How does a small protein grip a surface where acidic side chains, which prefer to stay in water, sit right beside greasy ones? That was the problem posed by an integron cassette protein from Gammaproteobacteria, whose site combined hydrophobic residues on beta strands with a polar, aspartate-rich loop. The binder was a nanobody, and each variant was compared with the baseline, the best design up to that point. All structures and binding outcomes here came from computer prediction, and none was measured experimentally.

The target sequence: MSHNHTFSEQDWPFDCPVETLVVTTKLVYDKSEPIVQVIHYEDGEWQFMCNTTDDPDDGIVVCMGCFFQKFPEVAQLADLPLGFDAYRDDINQPWDIEKLED

The starting nanobody: EVQLLESGGGEVQPGGSLRLSCAASGFTRPPMLMSWYRQAPGKQREWVSTILVAGYANYAESVKGRFTISRDNAKNTLYLQMSSLRAEDTAVYYCAASKHVRWGIDRFSAEAFDYWGQGTLVTVKP

Predicted complex (target, then binder):
Amino acid sequence: MSHNHTFSEQDWPFDCPVETLVVTTKLVYDKSEPIVQVIHYEDGEWQFMCNTTDDPDDGIVVCMGCFFQKFPEVAQLADLPLGFDAYRDDINQPWDIEKLED
Amino acid sequence: EVQLLESGGGEVQPGGSLRLSCAASGFTRPPMLMSWYRQAPGKQREWVSTILVAGYANYAESVKGRFTISRDNAKNTLYLQMSSLRAEDTAVYYCAASKHVRWGIDRFSAEAFDYWGQGTLVTVKP
Repeated sequence: MSHNHTFSEQDWPFDCPVETLVVTTKLVYDKSEPIVQVIHYEDGEWQFMCNTTDDPDDGIVVCMGCFFQKFPEVAQLADLPLGFDAYRDDINQPWDIEKLED
Repeated sequence: EVQLLESGGGEVQPGGSLRLSCAASGFTRPPMLMSWYRQAPGKQREWVSTILVAGYANYAESVKGRFTISRDNAKNTLYLQMSSLRAEDTAVYYCAASKHVRWGIDRFSAEAFDYWGQGTLVTVKP
């Protein structure tokens, strides 16, 4: 898939490069399932997850720029620290942020 | 402290039904995944069923159509309704939970789960 986005430095809310690869599900990206869990791992990986699949075949990798263009609401979590997750019951609830336990 | 406490095991005749429960405590929010595993004497632990916090469920082929997994997120309790029980269903049944889906790990693998109960014995009489 060609990338179809350009962001100025002022319009990019994340600390990572626009081309950073992130994990999501086909249900989120292709079917607009609600994003209900966002994880910012200690190694810098971002995941943007629904709660309706655990099937490895539903996992996909996309660039952060493409993902943000499609789901601009994730800017709400641009300051989510390494090693934390954010969870909500549905799109109408505020994010509940917790440190990941290893 | 997270704890998973199974109950509801016992003896049952072939073709009978049994309902297992797993009470989860110590989680600040309902775990993303809850699962049942079982281990028959002399065999490896095997995956039975997993349910996501939204209620989406998957089953091992050997139990499809006979077992139903469910969860009550307000009570943080997991259930397994077992019907049409057979001798080969005799096992210790374990409750498991995880706070995240781990996308680098086979979802049927025990490594997908961080928390485990101590098990409840189900015996299907010959």

Residues are numbered sequentially along each chain, not by an antibody scheme.

The first variant, L52I, changed a CDR2 leucine that lay along the target's N51, T52, T53 and D54. The predicted verdict was essentially unchanged binding, so the baseline stayed. Isoleucine reached the same residues, suggesting that this loop accepted either branching pattern in a side chain of that size.

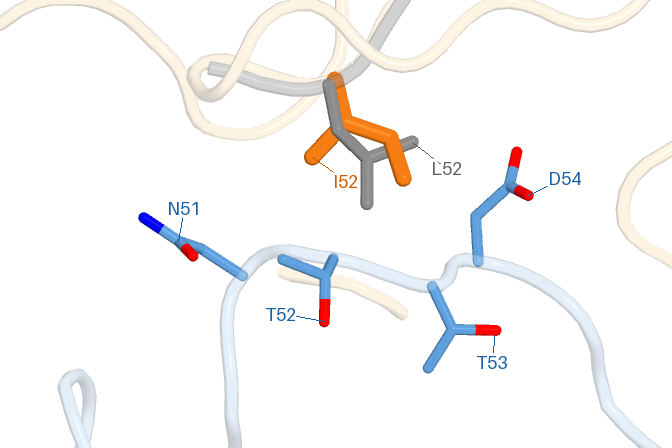
L52I beside target N51, T52, T53 and D54, with the old side chain in gray, the new one in orange and target residues in blue. The close-ups each come from a single predicted structure, whose polar contacts are dashed; the description keeps to bonds found in a majority of the models.

L33G removed a CDR1 side chain that only grazed target D54. Introduced into the binder, it lowered the predicted affinity. The complex could not be modelled with confidence, leaving no new contacts to interpret. Glycine may have loosened the loop or removed support for its neighbors.

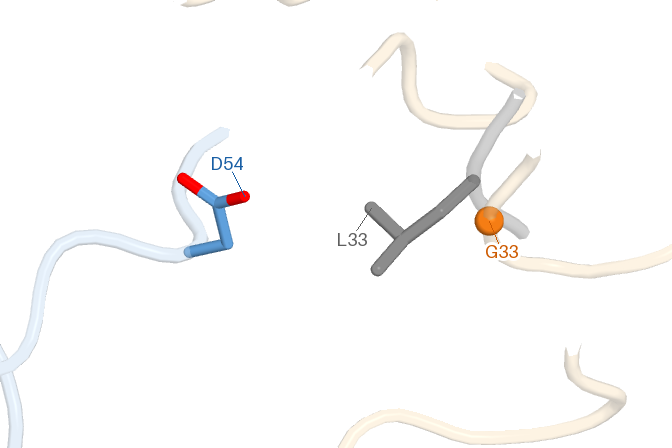
L33G near target D54.

In CDR3, H100I replaced a histidine that rested on target I39 and L100 and hydrogen-bonded to D85. Bearing this mutation, the binder was predicted to bind more strongly, and it became the baseline. Isoleucine gave up the hydrogen bond but kept both hydrophobic partners and added target Y41, while binder V101 gained a backbone hydrogen bond to target Q47. A nonpolar side chain probably suited this greasy patch better.

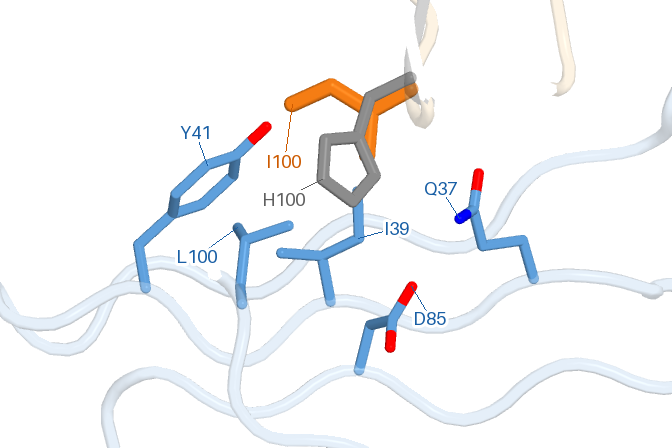
H100I among target Q37, I39, Y41, D85 and L100.

L33K/A54G changed both the leucine at the edge of target D54 and a CDR2 alanine that sat against target N51. The computed verdict was greatly improved binding, and both mutations were carried forward. Binder K33 formed a salt bridge with target D54, binder G54 made a backbone-to-backbone hydrogen bond with target N51, and binder P30 settled onto target Y87. Charge pairing and a closer backbone approach were both plausible reasons, and this variant alone could not divide the credit.

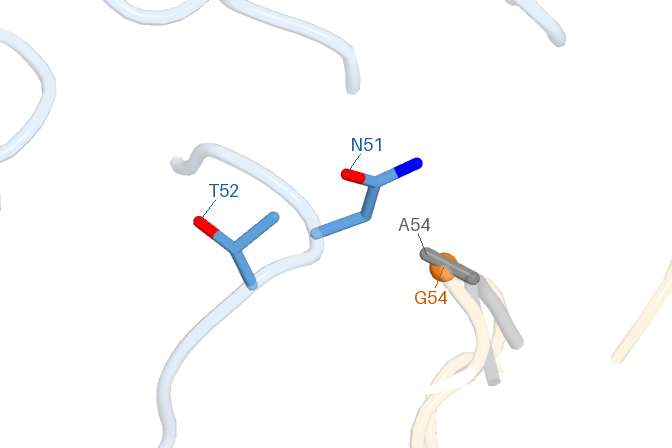
A54G beside target N51 and T52.

Y56H exchanged a CDR2 tyrosine that only brushed target T52. The mutation improved the predicted affinity and joined the baseline. Histidine touched T52 just as lightly, and binder M32 lost its contact with target N51, so the contacts did not explain the gain.

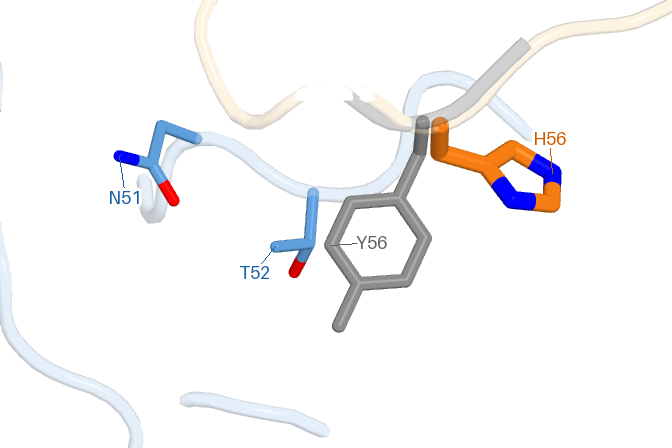
Y56H near target N51 and T52.

R107K altered a CDR3 arginine that lay across target D54, D55 and P56 and formed salt bridges with both aspartates. With lysine there, the binder was predicted to bind far less strongly. Lysine still touched D54 but paired its charge only with D55, and binder G54 lost its backbone bond to target N51. Arginine's broad guanidinium group could probably span the two carboxylates in a way that a single amine could not.

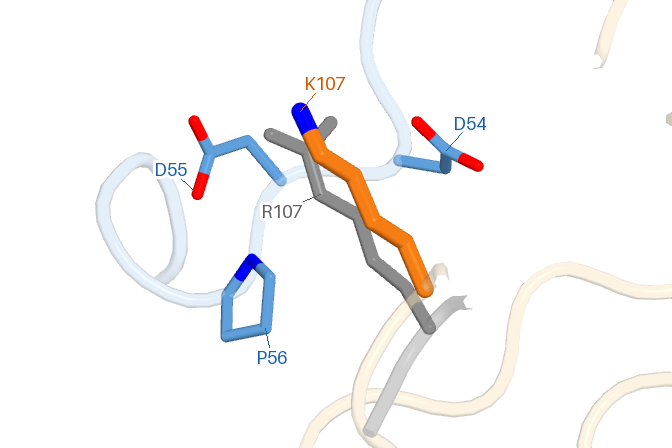
R107K against target D54, D55 and P56.

V53A trimmed a CDR2 valine that leaned on target N51. The modelled verdict was about the same binding, and valine was retained. Alanine still reached N51, while binder M32 shifted from target Y87 to N51. The valine's extra methyl groups apparently added little.

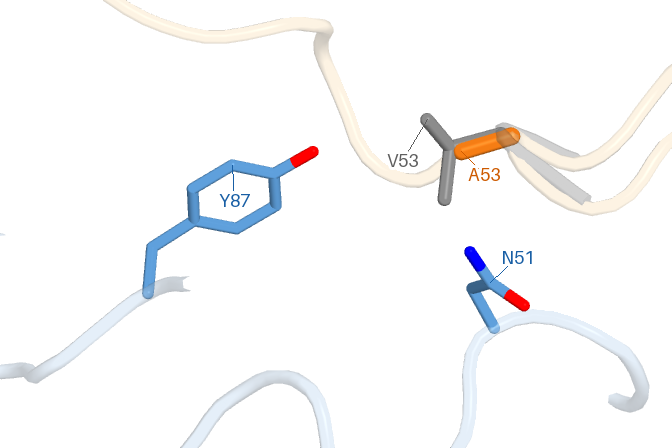
V53A near target N51 and Y87.

W103L shrank a CDR3 tryptophan that spread over target V23, T25, M49, D54, D55, P56 and G59. Predicted affinity was roughly conserved, and the baseline stood. Leucine kept only M49 and D54 from that patch, and the backbone bond between binder G54 and target N51 disappeared. The contacts did not account for this tolerance, a reminder that a broad footprint need not make a residue essential.

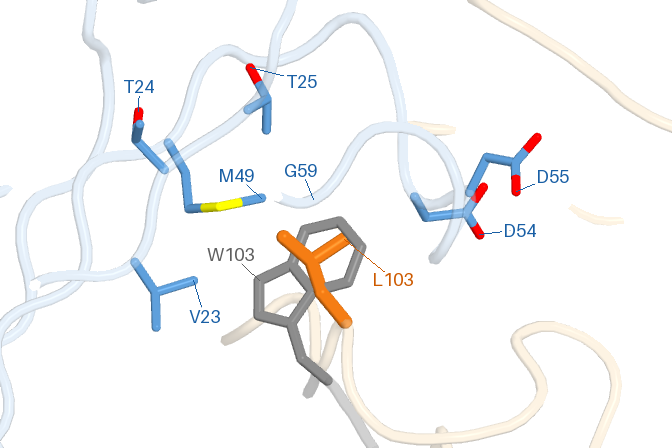
W103L among target V23, T24, T25, M49, D54, D55 and G59.

H56E/R107H replaced the histidine that skimmed target T52 along with the arginine that bridged target D54 and D55. Carrying both mutations, the binder was expected to bind less strongly. Glutamate settled against T52, while the new histidine touched only D54 and formed no salt bridge. Lost charge pairing was a likely cause, although the two effects were not separated here.

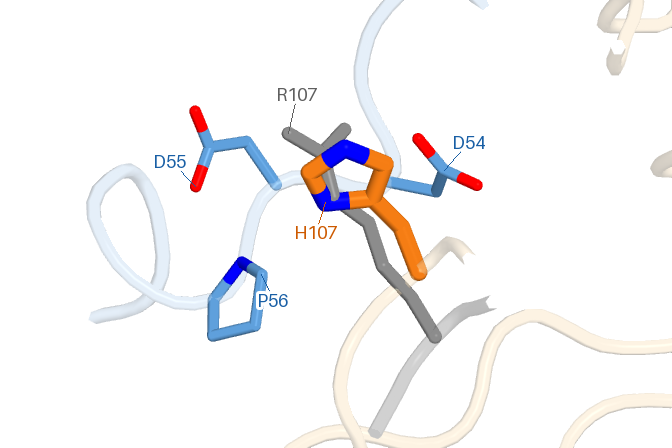
R107H, from the double mutation, beside target D54, D55 and P56.

W103F put a smaller aromatic ring in place of the tryptophan covering target M49 and its surroundings. The verdict was little change in predicted binding, so tryptophan stayed. Phenylalanine preserved the whole set of contacts. Together with the leucine variant, this suggested that a sizeable hydrophobic side chain was enough.

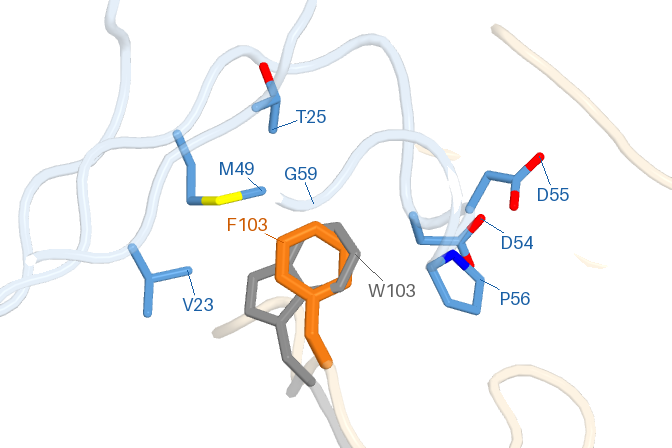
W103F among target V23, T25, M49, D54, D55, P56 and G59.

R107H was then made alone, again replacing the arginine paired with target D54 and D55. It severely compromised the predicted affinity. Histidine scarcely reached D54, binder W103 lost target T25 and M49, and binder G54 lost its backbone bond. Being short and mostly neutral, histidine was probably a poor partner for the aspartates. The milder drop with H56E/R107H hinted that glutamate had offset some of the damage in that setting.

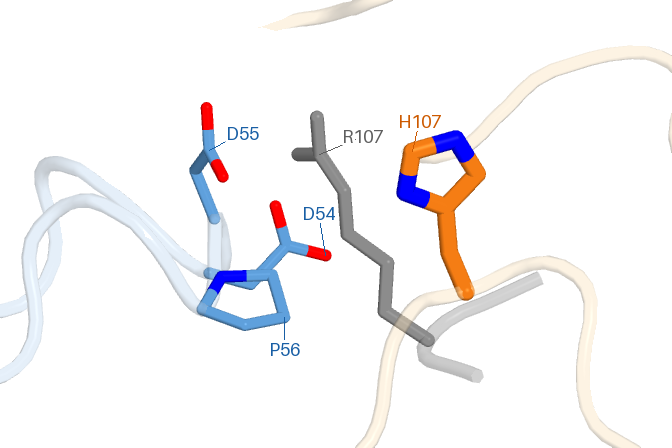
R107H beside target D54, D55 and P56.

V53D/G54Y changed two binder neighbors that met target N51, the valine by packing and the glycine through its backbone. With this pair, the binder was predicted to hold the target much more weakly. Aspartate hydrogen-bonded to target Y87 and tyrosine lay against N51, but the backbone bond was gone, as was the contact between binder P30 and Y87. Either the tyrosine's bulk or an added negative charge near an acidic target could have been responsible.

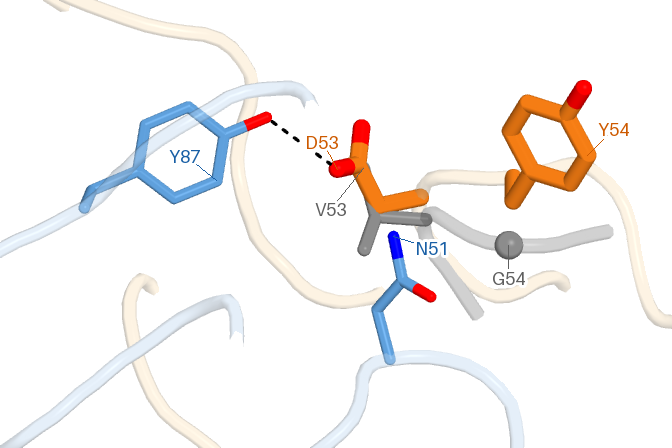
V53D/G54Y near target N51 and Y87.

R107L put a hydrocarbon side chain where arginine had met target D54, D55 and P56. The computed verdict was sharply reduced binding. Leucine touched all of those residues but could form no salt bridges. Every replacement tried here had lost the salt bridge to D54, which suggested that neither filling the space nor simply carrying a positive charge was sufficient.

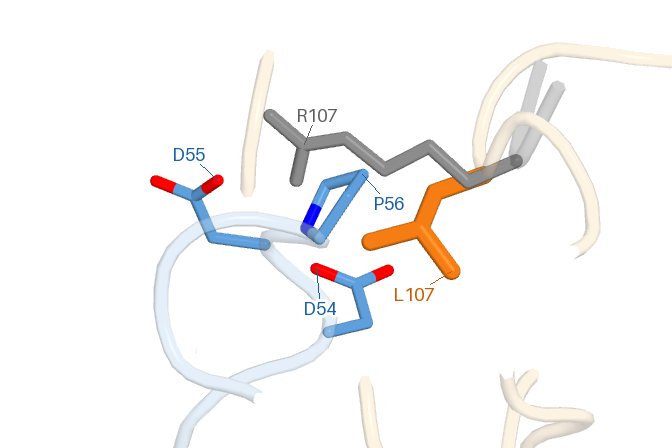
R107L against target D54, D55 and P56.

G54A restored the starting alanine in place of the glycine whose backbone bonded to target N51. Introduced into the baseline, it reduced the predicted affinity. Alanine touched target N51 and T52, but the hydrogen bond vanished and binder P30 left target Y87. Because binder K33 remained, this variant isolated a contribution from glycine. Even a methyl group seemed to hinder the backbone's approach or preferred shape.

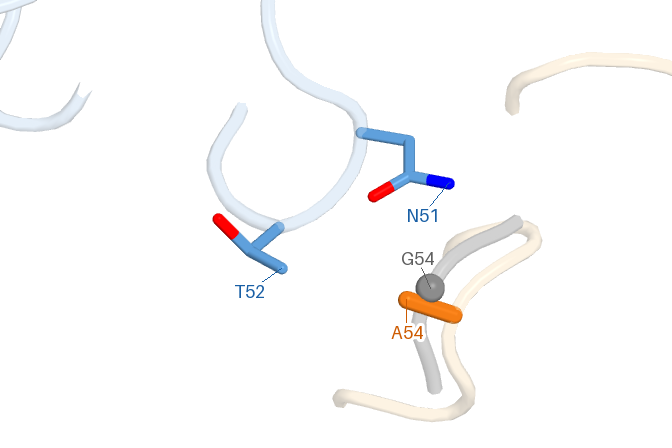
G54A beside target N51 and T52.

L52Y enlarged the leucine that by then lay along target T52, T53 and D54. Bearing tyrosine, the binder bound far less strongly in the prediction. The new side chain kept T53 and D54 and even hydrogen-bonded to the latter, but it lost T52, and binder W103 lost target T25. Since isoleucine had been tolerated earlier, the ring was probably too bulky to fit comfortably against this loop.

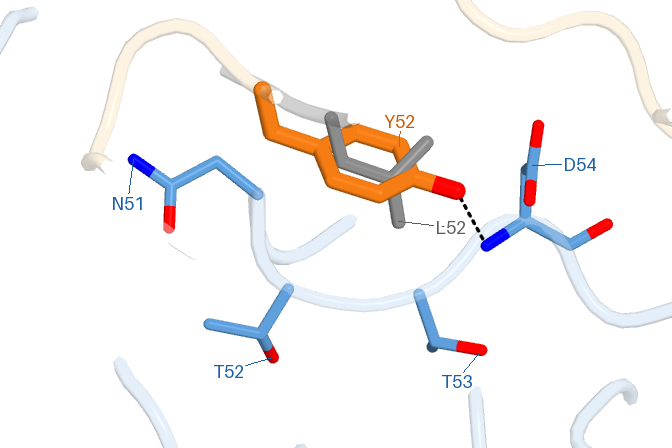
L52Y beside target N51, T52, T53 and D54.

M32H replaced a CDR1 methionine nestled against target Q37 and Y87. The predicted verdict was reduced binding. Histidine hydrogen-bonded to Q37 and touched target N51, but no longer met Y87. The new polar bond apparently did not repay the loss of a flexible, nonpolar contact with that aromatic ring.

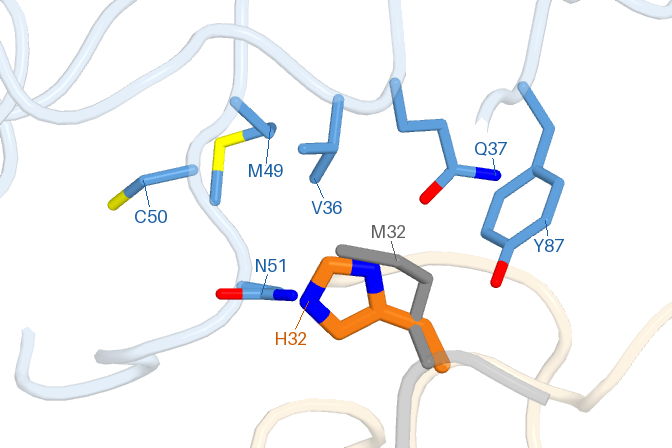
M32H among target V36, Q37, M49, C50, N51 and Y87.

G54R placed a long, positive side chain at the glycine bonded to target N51. The mutation gave a much lower modelled affinity. Arginine reached target T52, but the backbone bond was lost and binder V53 also parted from N51. As with alanine and tyrosine, a side chain here seemed to disrupt the close fit, even when its charge complemented the target overall.

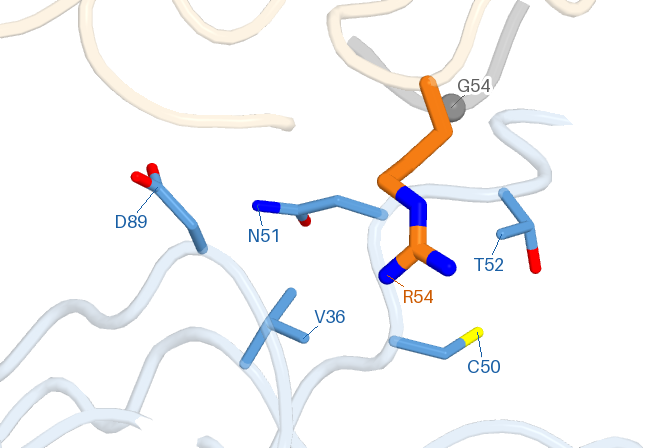
G54R among target V36, C50, N51, T52 and D89.

H56Q swapped the histidine that lightly touched target T52. With glutamine, the binder was predicted to bind about as strongly, and the baseline was unchanged. Glutamine made fuller contact with T52 to no evident benefit, suggesting that this contact mattered little.

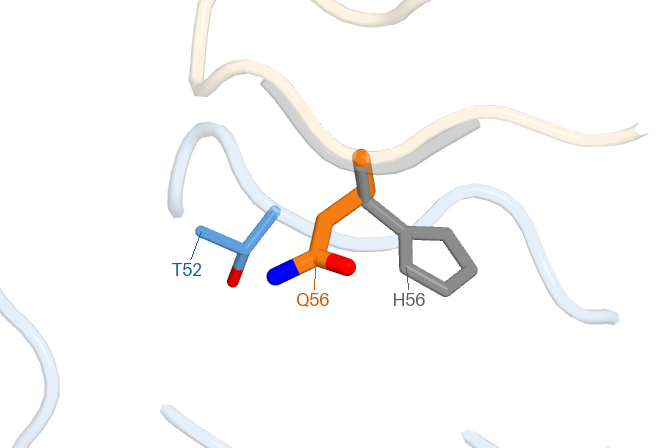
H56Q near target T52.

The best design overall carried L33K/A54G/Y56H/H100I and was predicted to bind far better than the start, with a confidently modelled interface.

Its sequence: EVQLLESGGGEVQPGGSLRLSCAASGFTRPPMKMSWYRQAPGKQREWVSTILVGGHANYAESVKGRFTISRDNAKNTLYLQMSSLRAEDTAVYYCAASKIVRWGIDRFSAEAFDYWGQGTLVTVKP

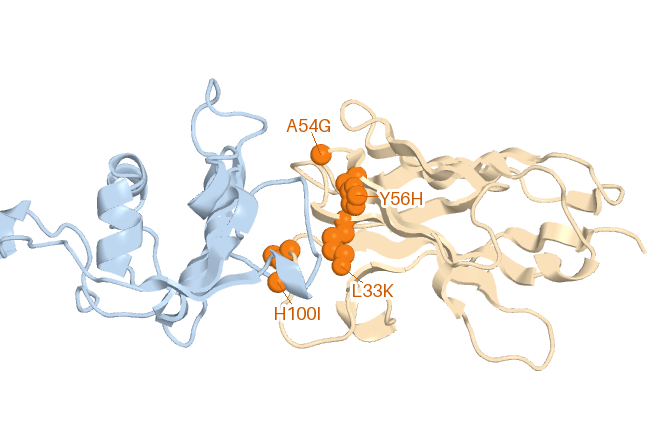
The final complex, with the target in pale blue, the binder in pale orange and the side chains that differ from the start as orange spheres.

Taken together, the predictions favored a binder that met the target's aspartates with well-placed positive charge. That meant arginine at binder position 107, spanning target D54 and D55, with K33 as a plausible helper that was never tested alone. Against the target's N51 loop, they favored glycine at binder position 54 and a medium aliphatic side chain at 52. Over the strands, they preferred nonpolar isoleucine at 100 and methionine at 32 to histidine. Binder R29 also formed salt bridges with target D85, D96 and E98, although no variant probed it.

There was more freedom at binder position 103, which accepted tryptophan, phenylalanine or leucine, and at 53, which accepted valine or alanine. At 56, histidine was preferred to tyrosine, and glutamine did about as well as histidine. The changes to avoid, according to the predictions, were replacing the arginine at 107, adding a side chain at 54, putting a bulky ring at 52 and stripping position 33 down to glycine.